# Interface substitutions in a minibinder against TusB

The starting design was a 63-residue minibinder modelled against the bacterial sulfurtransferase TusB, with its first strand and two helices facing the target.

Target sequence: MLFTVNKSPYLRGNLEGCLRLAPAGTPLLLYEDGVYAAAAGTRVEGLLRQALASHPVYAVEADLKARGIARLIEGVRVIDYAGFVELVEQHPVVPWL

Starting binder sequence: GRTIIIFASKDTLKQLLSAVKEYAEKKGSEKFNKIYEKIKEVLDEGEDEDPDTILVVVVEFDD

Co-folded model of the target and the binder:
């Protein structure tokens, strides 16, 4: 199962809810505004580090670049849209709105 | 059966469509073709929507 997050952690608690319910090892995919959760040095950094302790975490490169996010929390896996497609083909896909 | 649910802007869906097309041509996979058709259908139906409007793509597979 792949959980996806495309909304900013500053606007919604979706990542918090996802981590509360997601089984350990479930891959997490951040794209669009969801990539803000991967930025180092923010007030939400602790939440993403908690996620990385138990989950593979992916972030889309194009969305990171478009938002000027240069410093990523250690362990975040940067992928392109080909990687996005691979993940969605390999898993049932559940959005966290 | 497996279900794929994607919430994304038109711009994201256009990027995914291009990526899926490349995979479908390279691997010849029926699953990639089905994902492609559903994304294209949603983009066609949402042609008049603003570029940042979030659209929903649902793909179901019989497994």
């Amino acid at each position: 199962m792949l959980f996806t997050v495309n909304k900013s952690p500053y606007l919604r608690g979706n990542l918090e809810g996802c981590l509360r319910l997601a089984p350990a090892g479930t891959p997490l995919l951040l794209y669009e505004d969801g990539v803000y959760a991967a930025a180092a040095g923010t007030r939400v950094e602790g939440l993403l580090r908690q996620a990385l302790a138990s989950h593979p975490v992916y972030a889309v490169e194009a969305d990171l670049k478009a938002r000027g996010i240069a410093r990523l929390i250690e362990g975040v896996r940067v992928i392109d849209y080909a990687g996005f497609v691979e993940l969605v083909e390999q898993h049932p896909v559940v959005p966290w709105l | 059966g497996r279900t794929i649910i994607i919430f994304a802007s038109k711009d994201t869906l256009k990027q995914l469509l291009s990526a899926v097309k490349e995979y479908a041509e390279k691997k010849g996979s029926e699953k990639f073709n089905k994902i492609y058709e559903k994304i294209k259908e949603v983009l066609d139906e949402g042609e008049d929507e603003d570029p940042d409007t979030i659209l929903v793509v649902v793909v179901e597979f019989d497994d």

All structures and binding changes were computational predictions, and none was confirmed by measurement.

In the binder's first strand, Thr3 and Ile5 paired their backbones with that of target Val93. Binder Arg2 hydrogen-bonded to the backbone of target Glu89, Phe7 lay against target Pro95 and Leu97, and Ser9 bonded to target Glu32. The binder's first helix covered a largely hydrophobic patch around target Tyr81, Phe84 and Val85, while Phe32 of its second helix met target Val85 and Glu89. Each trial was built on the running best, initially this design, and compared with it.

## The first strand and the hydrophobic patch

Trial 1. Carrying Phe7→Ile, the binder was predicted to bind worse than the starting design. Isoleucine still touched target Pro95 and Leu97, but its backbone bond to target Asn6 was lost, as was the strand's pairing with target Val93. The aromatic ring may have helped to position the whole strand.

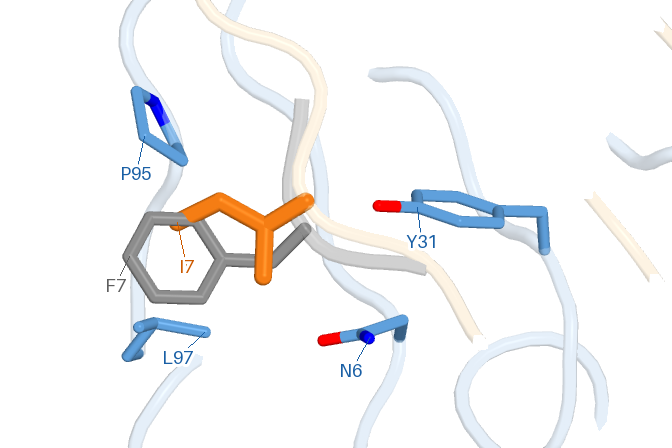
Phe7→Ile beside target Asn6, Tyr31, Pro95 and Leu97, with the old side chain gray, the new one orange and target residues blue. Dashes in these pictures mark polar contacts in a single prediction; only those that persist from model to model count as bonds in the text.

Trial 2. The Gln15→Met/Leu16→Lys variant was predicted to bind far worse and was dropped. Both original residues had rested on target Tyr81, and Leu16 also on target Phe84. The variant could not be placed reliably on the target. Burying a charge among aromatic rings was a plausible cause, although neither substitution was tested alone.

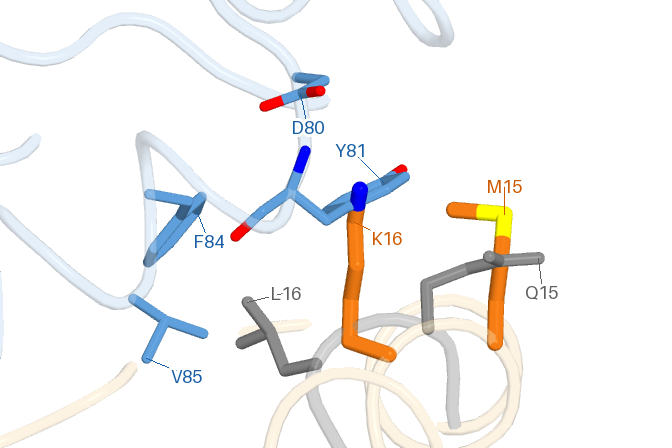
Gln15→Met/Leu16→Lys laid onto the earlier design's pose, with target Asp80, Tyr81, Phe84 and Val85.

Trial 3. With Ala8→Glu/Leu16→Val, the modelled binder held the target less firmly. Where alanine had made little contact, Glu8 formed a salt bridge with target Lys7 but approached the like charge of target Glu32. Val16 still met target Tyr81 and Phe84. The pose shifted and binder Arg2 lost its contacts, which either substitution could have caused.

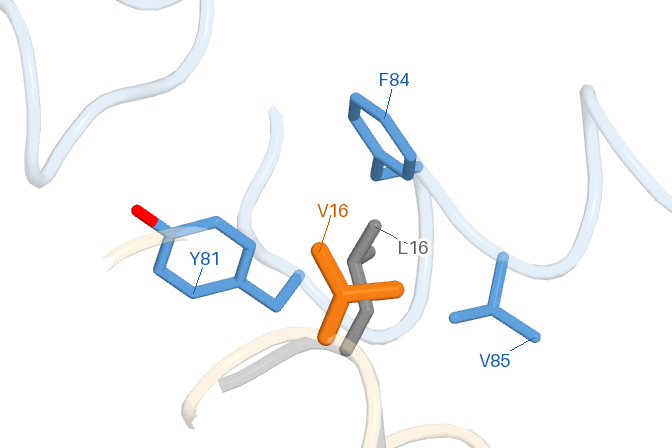
Leu16→Val with target Tyr81, Phe84 and Val85.

## Around target Val85, Val88 and Glu89

Trial 4. The prediction for Ile4→Tyr was a loss of binding. Isoleucine had touched target Val88 and Val93, whereas tyrosine kept only Val88. Binder Arg2 lost its contacts and Thr3 its backbone pairing, suggesting that the ring was too bulky to let the strand lie close.

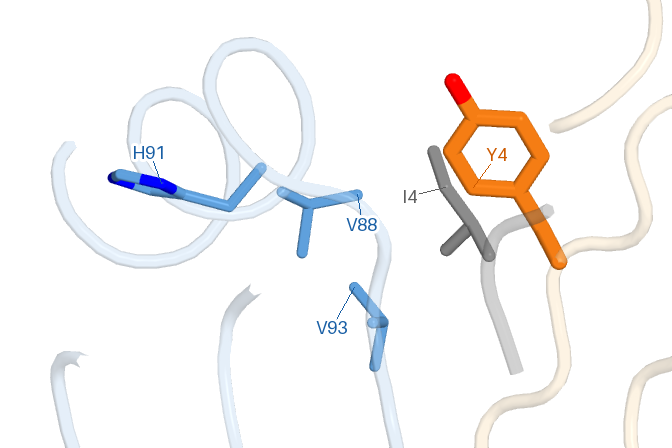
Ile4→Tyr with target Val88, His91 and Val93.

Trial 5. Carrying Phe32→Tyr, the binder was predicted to bind better and became the running best. Tyrosine stayed on target Val85 but left target Glu89, which instead gained a salt bridge with binder Arg2 and contact with binder Ile4 and Lys31. Some strand contacts were lost, and the new hydroxyl made no hydrogen bond to the target, so the contacts did not clearly explain the gain.

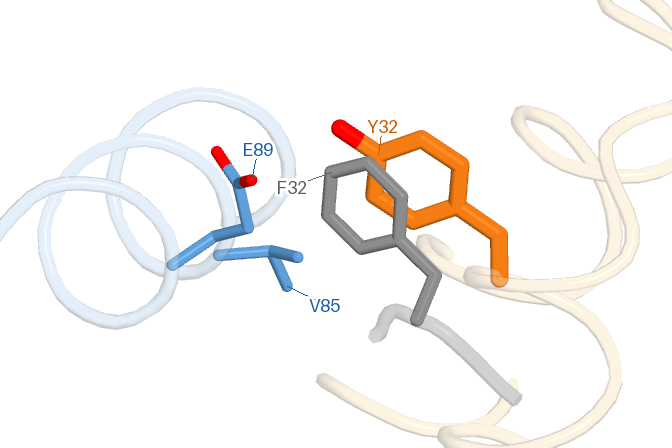
Phe32→Tyr with target Val85 and Glu89.

Trial 6. The Ile4→Ala/Tyr23→Glu variant improved predicted binding, and both substitutions were kept. Position 4 moved from target Val88 and Glu89 to Val93, while position 23 gave up a hydrogen bond to target Glu86 and settled against target Ala82. Binder Arg2 exchanged its salt bridge for hydrogen bonds to the backbone of target Val88 and His91. The smaller alanine may have made room for this arrangement, but its effect could not be separated from that of Glu23.

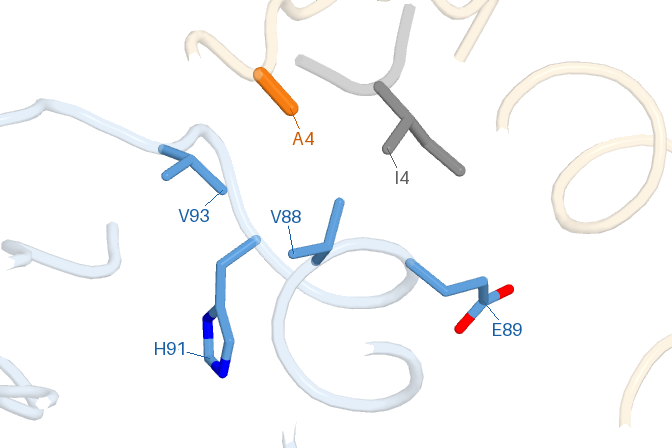
Ile4→Ala with target Val88, Glu89, His91 and Val93.

Trial 7. With Ile35→Met, the binder was predicted to hold the target about as firmly, and Ile35 stayed. This second-helix position kept its contacts with target Val88 and Glu89 and added Val85, while binder Lys31 gained a salt bridge to target Glu89. The extra contacts brought no evident benefit.

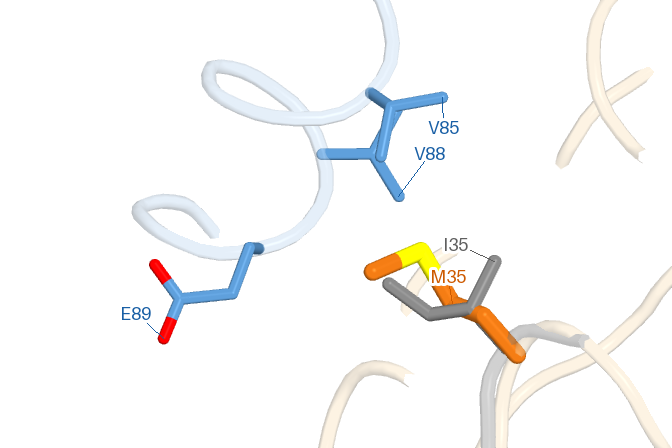
Ile35→Met with target Val85, Val88 and Glu89.

Trial 8. The computed outcome for Arg2→Leu/Ser29→Thr was a loss of binding. Leucine retained contact with target Pro92 but could not replace arginine's hydrogen bonds to the backbone of target Val88, Glu89 and His91. Binder Ser29, in a loop, had only grazed the target, and threonine made no lasting contact, so position 2 was the likelier cause.

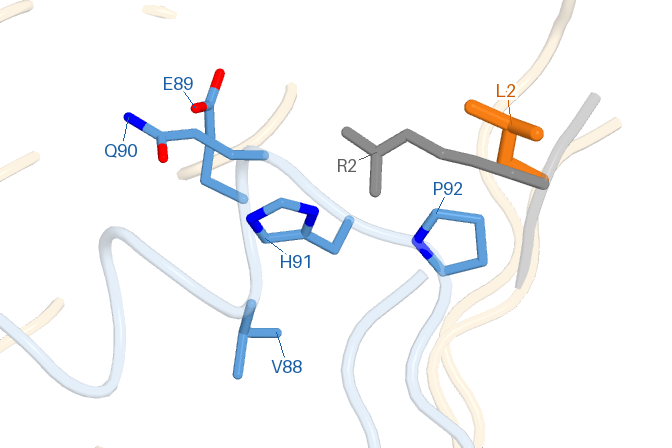
Arg2→Leu with target Val88, Glu89, Gln90, His91 and Pro92.

## Around target Asn6, Lys7 and Glu32

Trial 9. Carrying Ala4→Val/Ala8→Tyr, the binder was predicted to bind far worse than the running best. Unlike alanine, Tyr8 lay against target Tyr31, Glu32, Tyr81 and Phe84 and hydrogen-bonded to target Asp63. However, Val4 moved from target Val93 to Val88 and Glu89, and binder Arg2 lost its bonds to target Val88 and His91. Added bulk at either position may have displaced the strand.

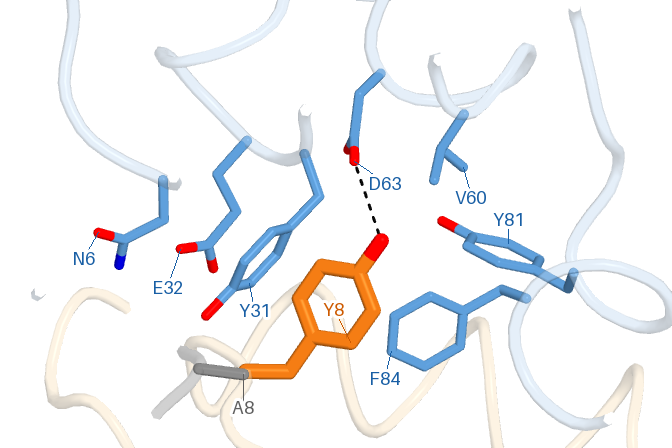
Ala8→Tyr with target Asn6, Tyr31, Glu32, Val60, Asp63, Tyr81 and Phe84.

Trial 10. The Lys31→Asn/Ile54→Glu variant was predicted to bind better and was carried forward. Asn31, on the second helix, added a hydrogen bond to the existing contact with target Glu89. On the second strand, where isoleucine had scarcely reached the target, Glu54 formed a hydrogen bond with target Asn6 and a salt bridge with target Lys7. Together these polar contacts apparently outweighed the nearby negative charge of target Glu32, although neither substitution was isolated.

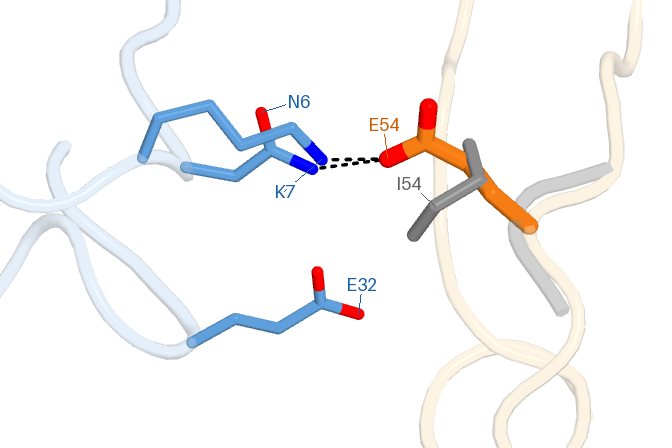
Ile54→Glu with target Asn6, Lys7 and Glu32.

Trial 11. With Phe7→Val/Ala8→Asp, the modelled binder held the target far less firmly. Val7 lost contact with target Pro95 and Leu97, along with its backbone bonds to target Asn6 and Tyr31. Asp8, like Glu8 earlier, paired with target Lys7 while sitting near target Glu32. Binder Arg2 also lost its hydrogen bonds, suggesting a disturbance along the length of the strand.

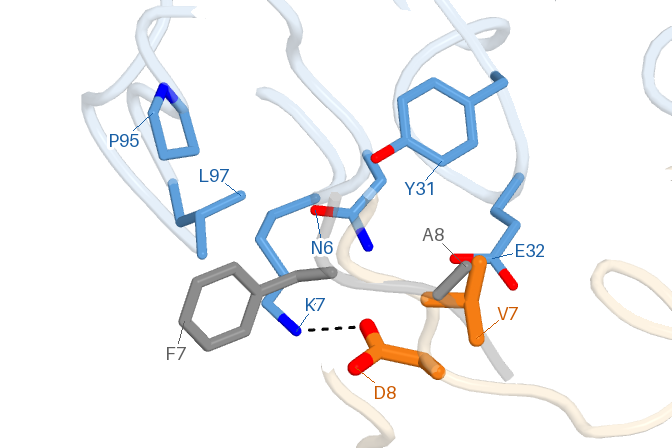
Phe7→Val/Ala8→Asp with target Asn6, Lys7, Tyr31, Glu32, Pro95 and Leu97.

## The paired strand and the first helix

Trial 12. The prediction for Arg2→Asn was a loss of binding. Asparagine touched only target Pro92 and made none of arginine's bonds to the backbone of target Val88, Glu89 and His91. Although it can donate hydrogen bonds, it was probably too short to reach the carbonyls at the end of the target helix.

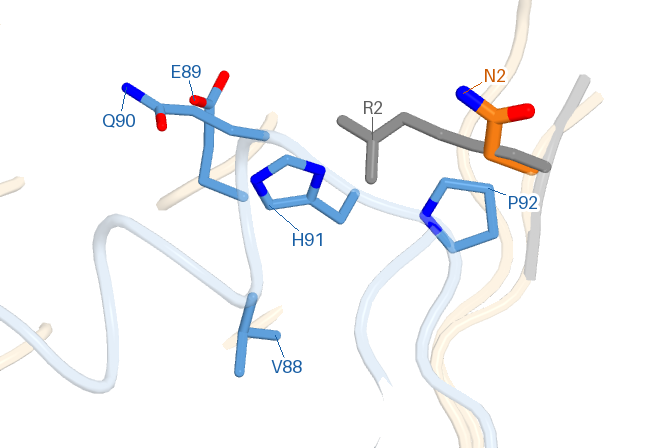
Arg2→Asn with target Val88, Glu89, Gln90, His91 and Pro92.

Trial 13. Carrying Ile5→Trp, the binder was predicted to bind much like the running best, which was retained. Tryptophan preserved both the backbone pairing with target Val93 and the contact with target Pro95, and its larger ring found no new partner.

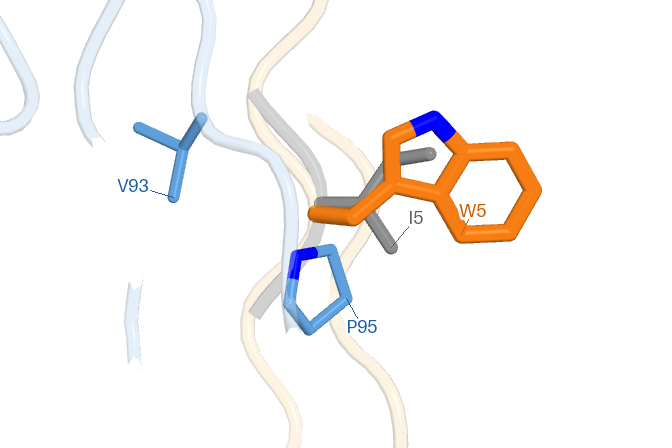
Ile5→Trp with target Val93 and Pro95.

Trial 14. The Ile5→Met/Ala8→Leu variant had weaker predicted binding and was dropped. Met5 kept isoleucine's contacts, and Leu8, like alanine, only brushed the target. Elsewhere, binder Ile35 lost contact with target Val88, and binder Asp63 approached the like charge of target Glu89. Contacts at the substituted positions did not explain the loss.

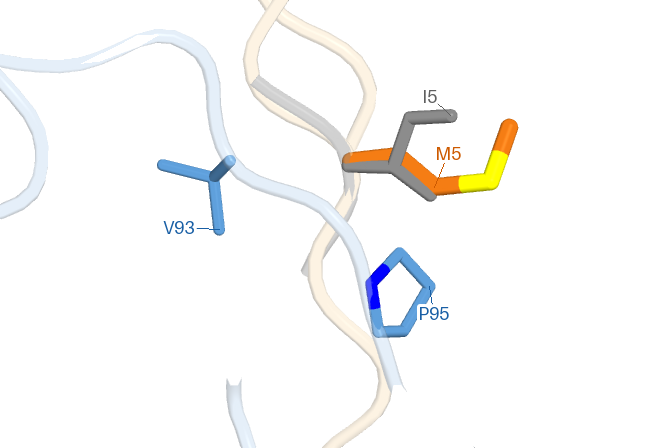
Ile5→Met with target Val93 and Pro95.

Trial 15. With Glu25→Lys, the binder was expected to hold the target about as firmly, and the substitution was not kept. Neither residue at this first-helix position made steady contact with the target, which was probably why reversing the charge mattered little.

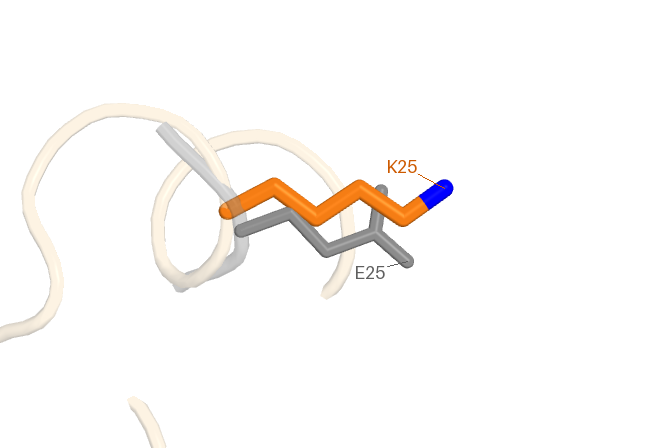
Glu25→Lys, with no target residue close enough to be drawn.

Trial 16. The computed outcome for Ile5→Thr/Gln15→Asn was essentially no change in binding, and the running best stood. Thr5 still paired with target Val93 and touched target Pro95, while Asn15 remained on target Tyr81. The smaller side chains appeared sufficient for these contacts.

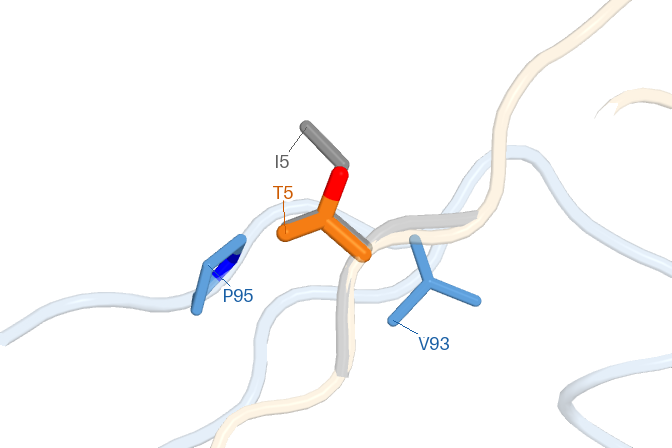
Ile5→Thr with target Val93 and Pro95.

Trial 17. Carrying Arg2→His/Thr3→Ile, the binder was predicted to bind worse than the running best. Histidine kept the hydrogen bonds to the backbone of target Glu89 and His91 but missed Val88, while Ile3 preserved the pairing with target Val93. Histidine's shorter reach was a plausible cause, though Ile3 may have contributed.

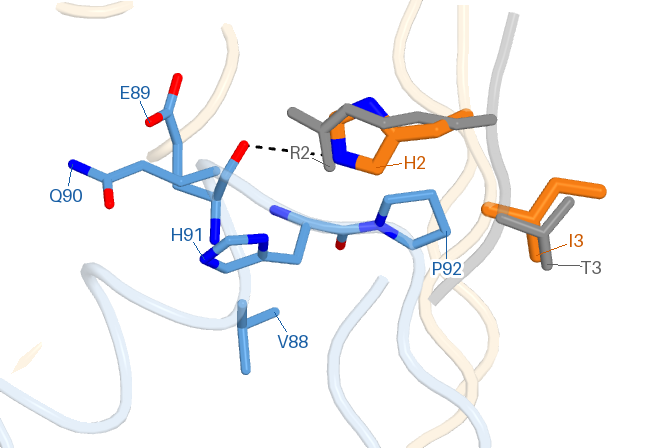
Arg2→His/Thr3→Ile with target Val88, Glu89, Gln90, His91 and Pro92.

## The whole interface

The best design came from trial 10 and carried Ile4→Ala/Tyr23→Glu/Lys31→Asn/Phe32→Tyr/Ile54→Glu. It was predicted to bind far better than the starting design. Its confidently modelled interface also included binder Ile6 against target Val88 and a salt bridge from binder Lys27 to target Glu86.

Final binder sequence: GRTAIIFASKDTLKQLLSAVKEEAEKKGSENYNKIYEKIKEVLDEGEDEDPDTELVVVVEFDD

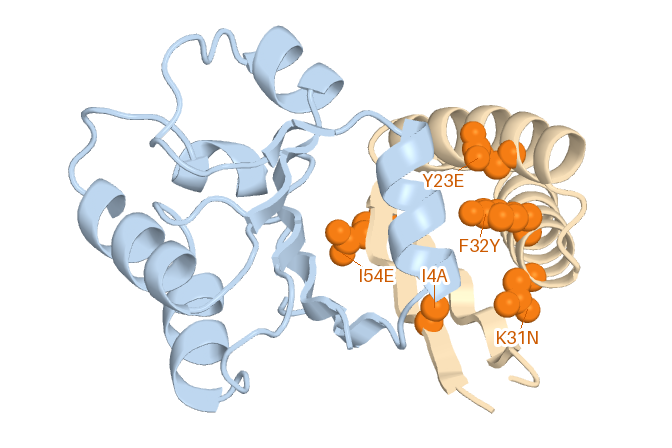
The final complex, with the target pale blue, the binder pale orange and side chains that differ from the start as orange spheres.

The predictions favored a binder whose first strand paired with target Val93, held by arginine at position 2 against the end of the target helix and by phenylalanine at position 7 against target Pro95 and Leu97. Alanine was favored at binder positions 4 and 8, although most of that evidence came from paired substitutions. Position 5, which bonded through its backbone, accepted side chains as different as threonine and tryptophan.

On the binder's helices, the favored arrangement placed Leu16 on target Tyr81 and Phe84, Tyr32 on target Val85, and isoleucine or methionine at position 35 on target Val88. Polar residues bordered these contacts, each introduced as part of a pair: Glu23 beside target Ala82, Asn31 at target Glu89, and Glu54 at target Asn6 and Lys7.

The predictions disfavored shorter side chains at binder position 2, loss of the ring at 7 and added bulk at 4, as well as every variant that enlarged Ala8 or replaced Leu16. New contacts at position 8 did not rescue variants in which Arg2 lost its hydrogen bonds to the target backbone.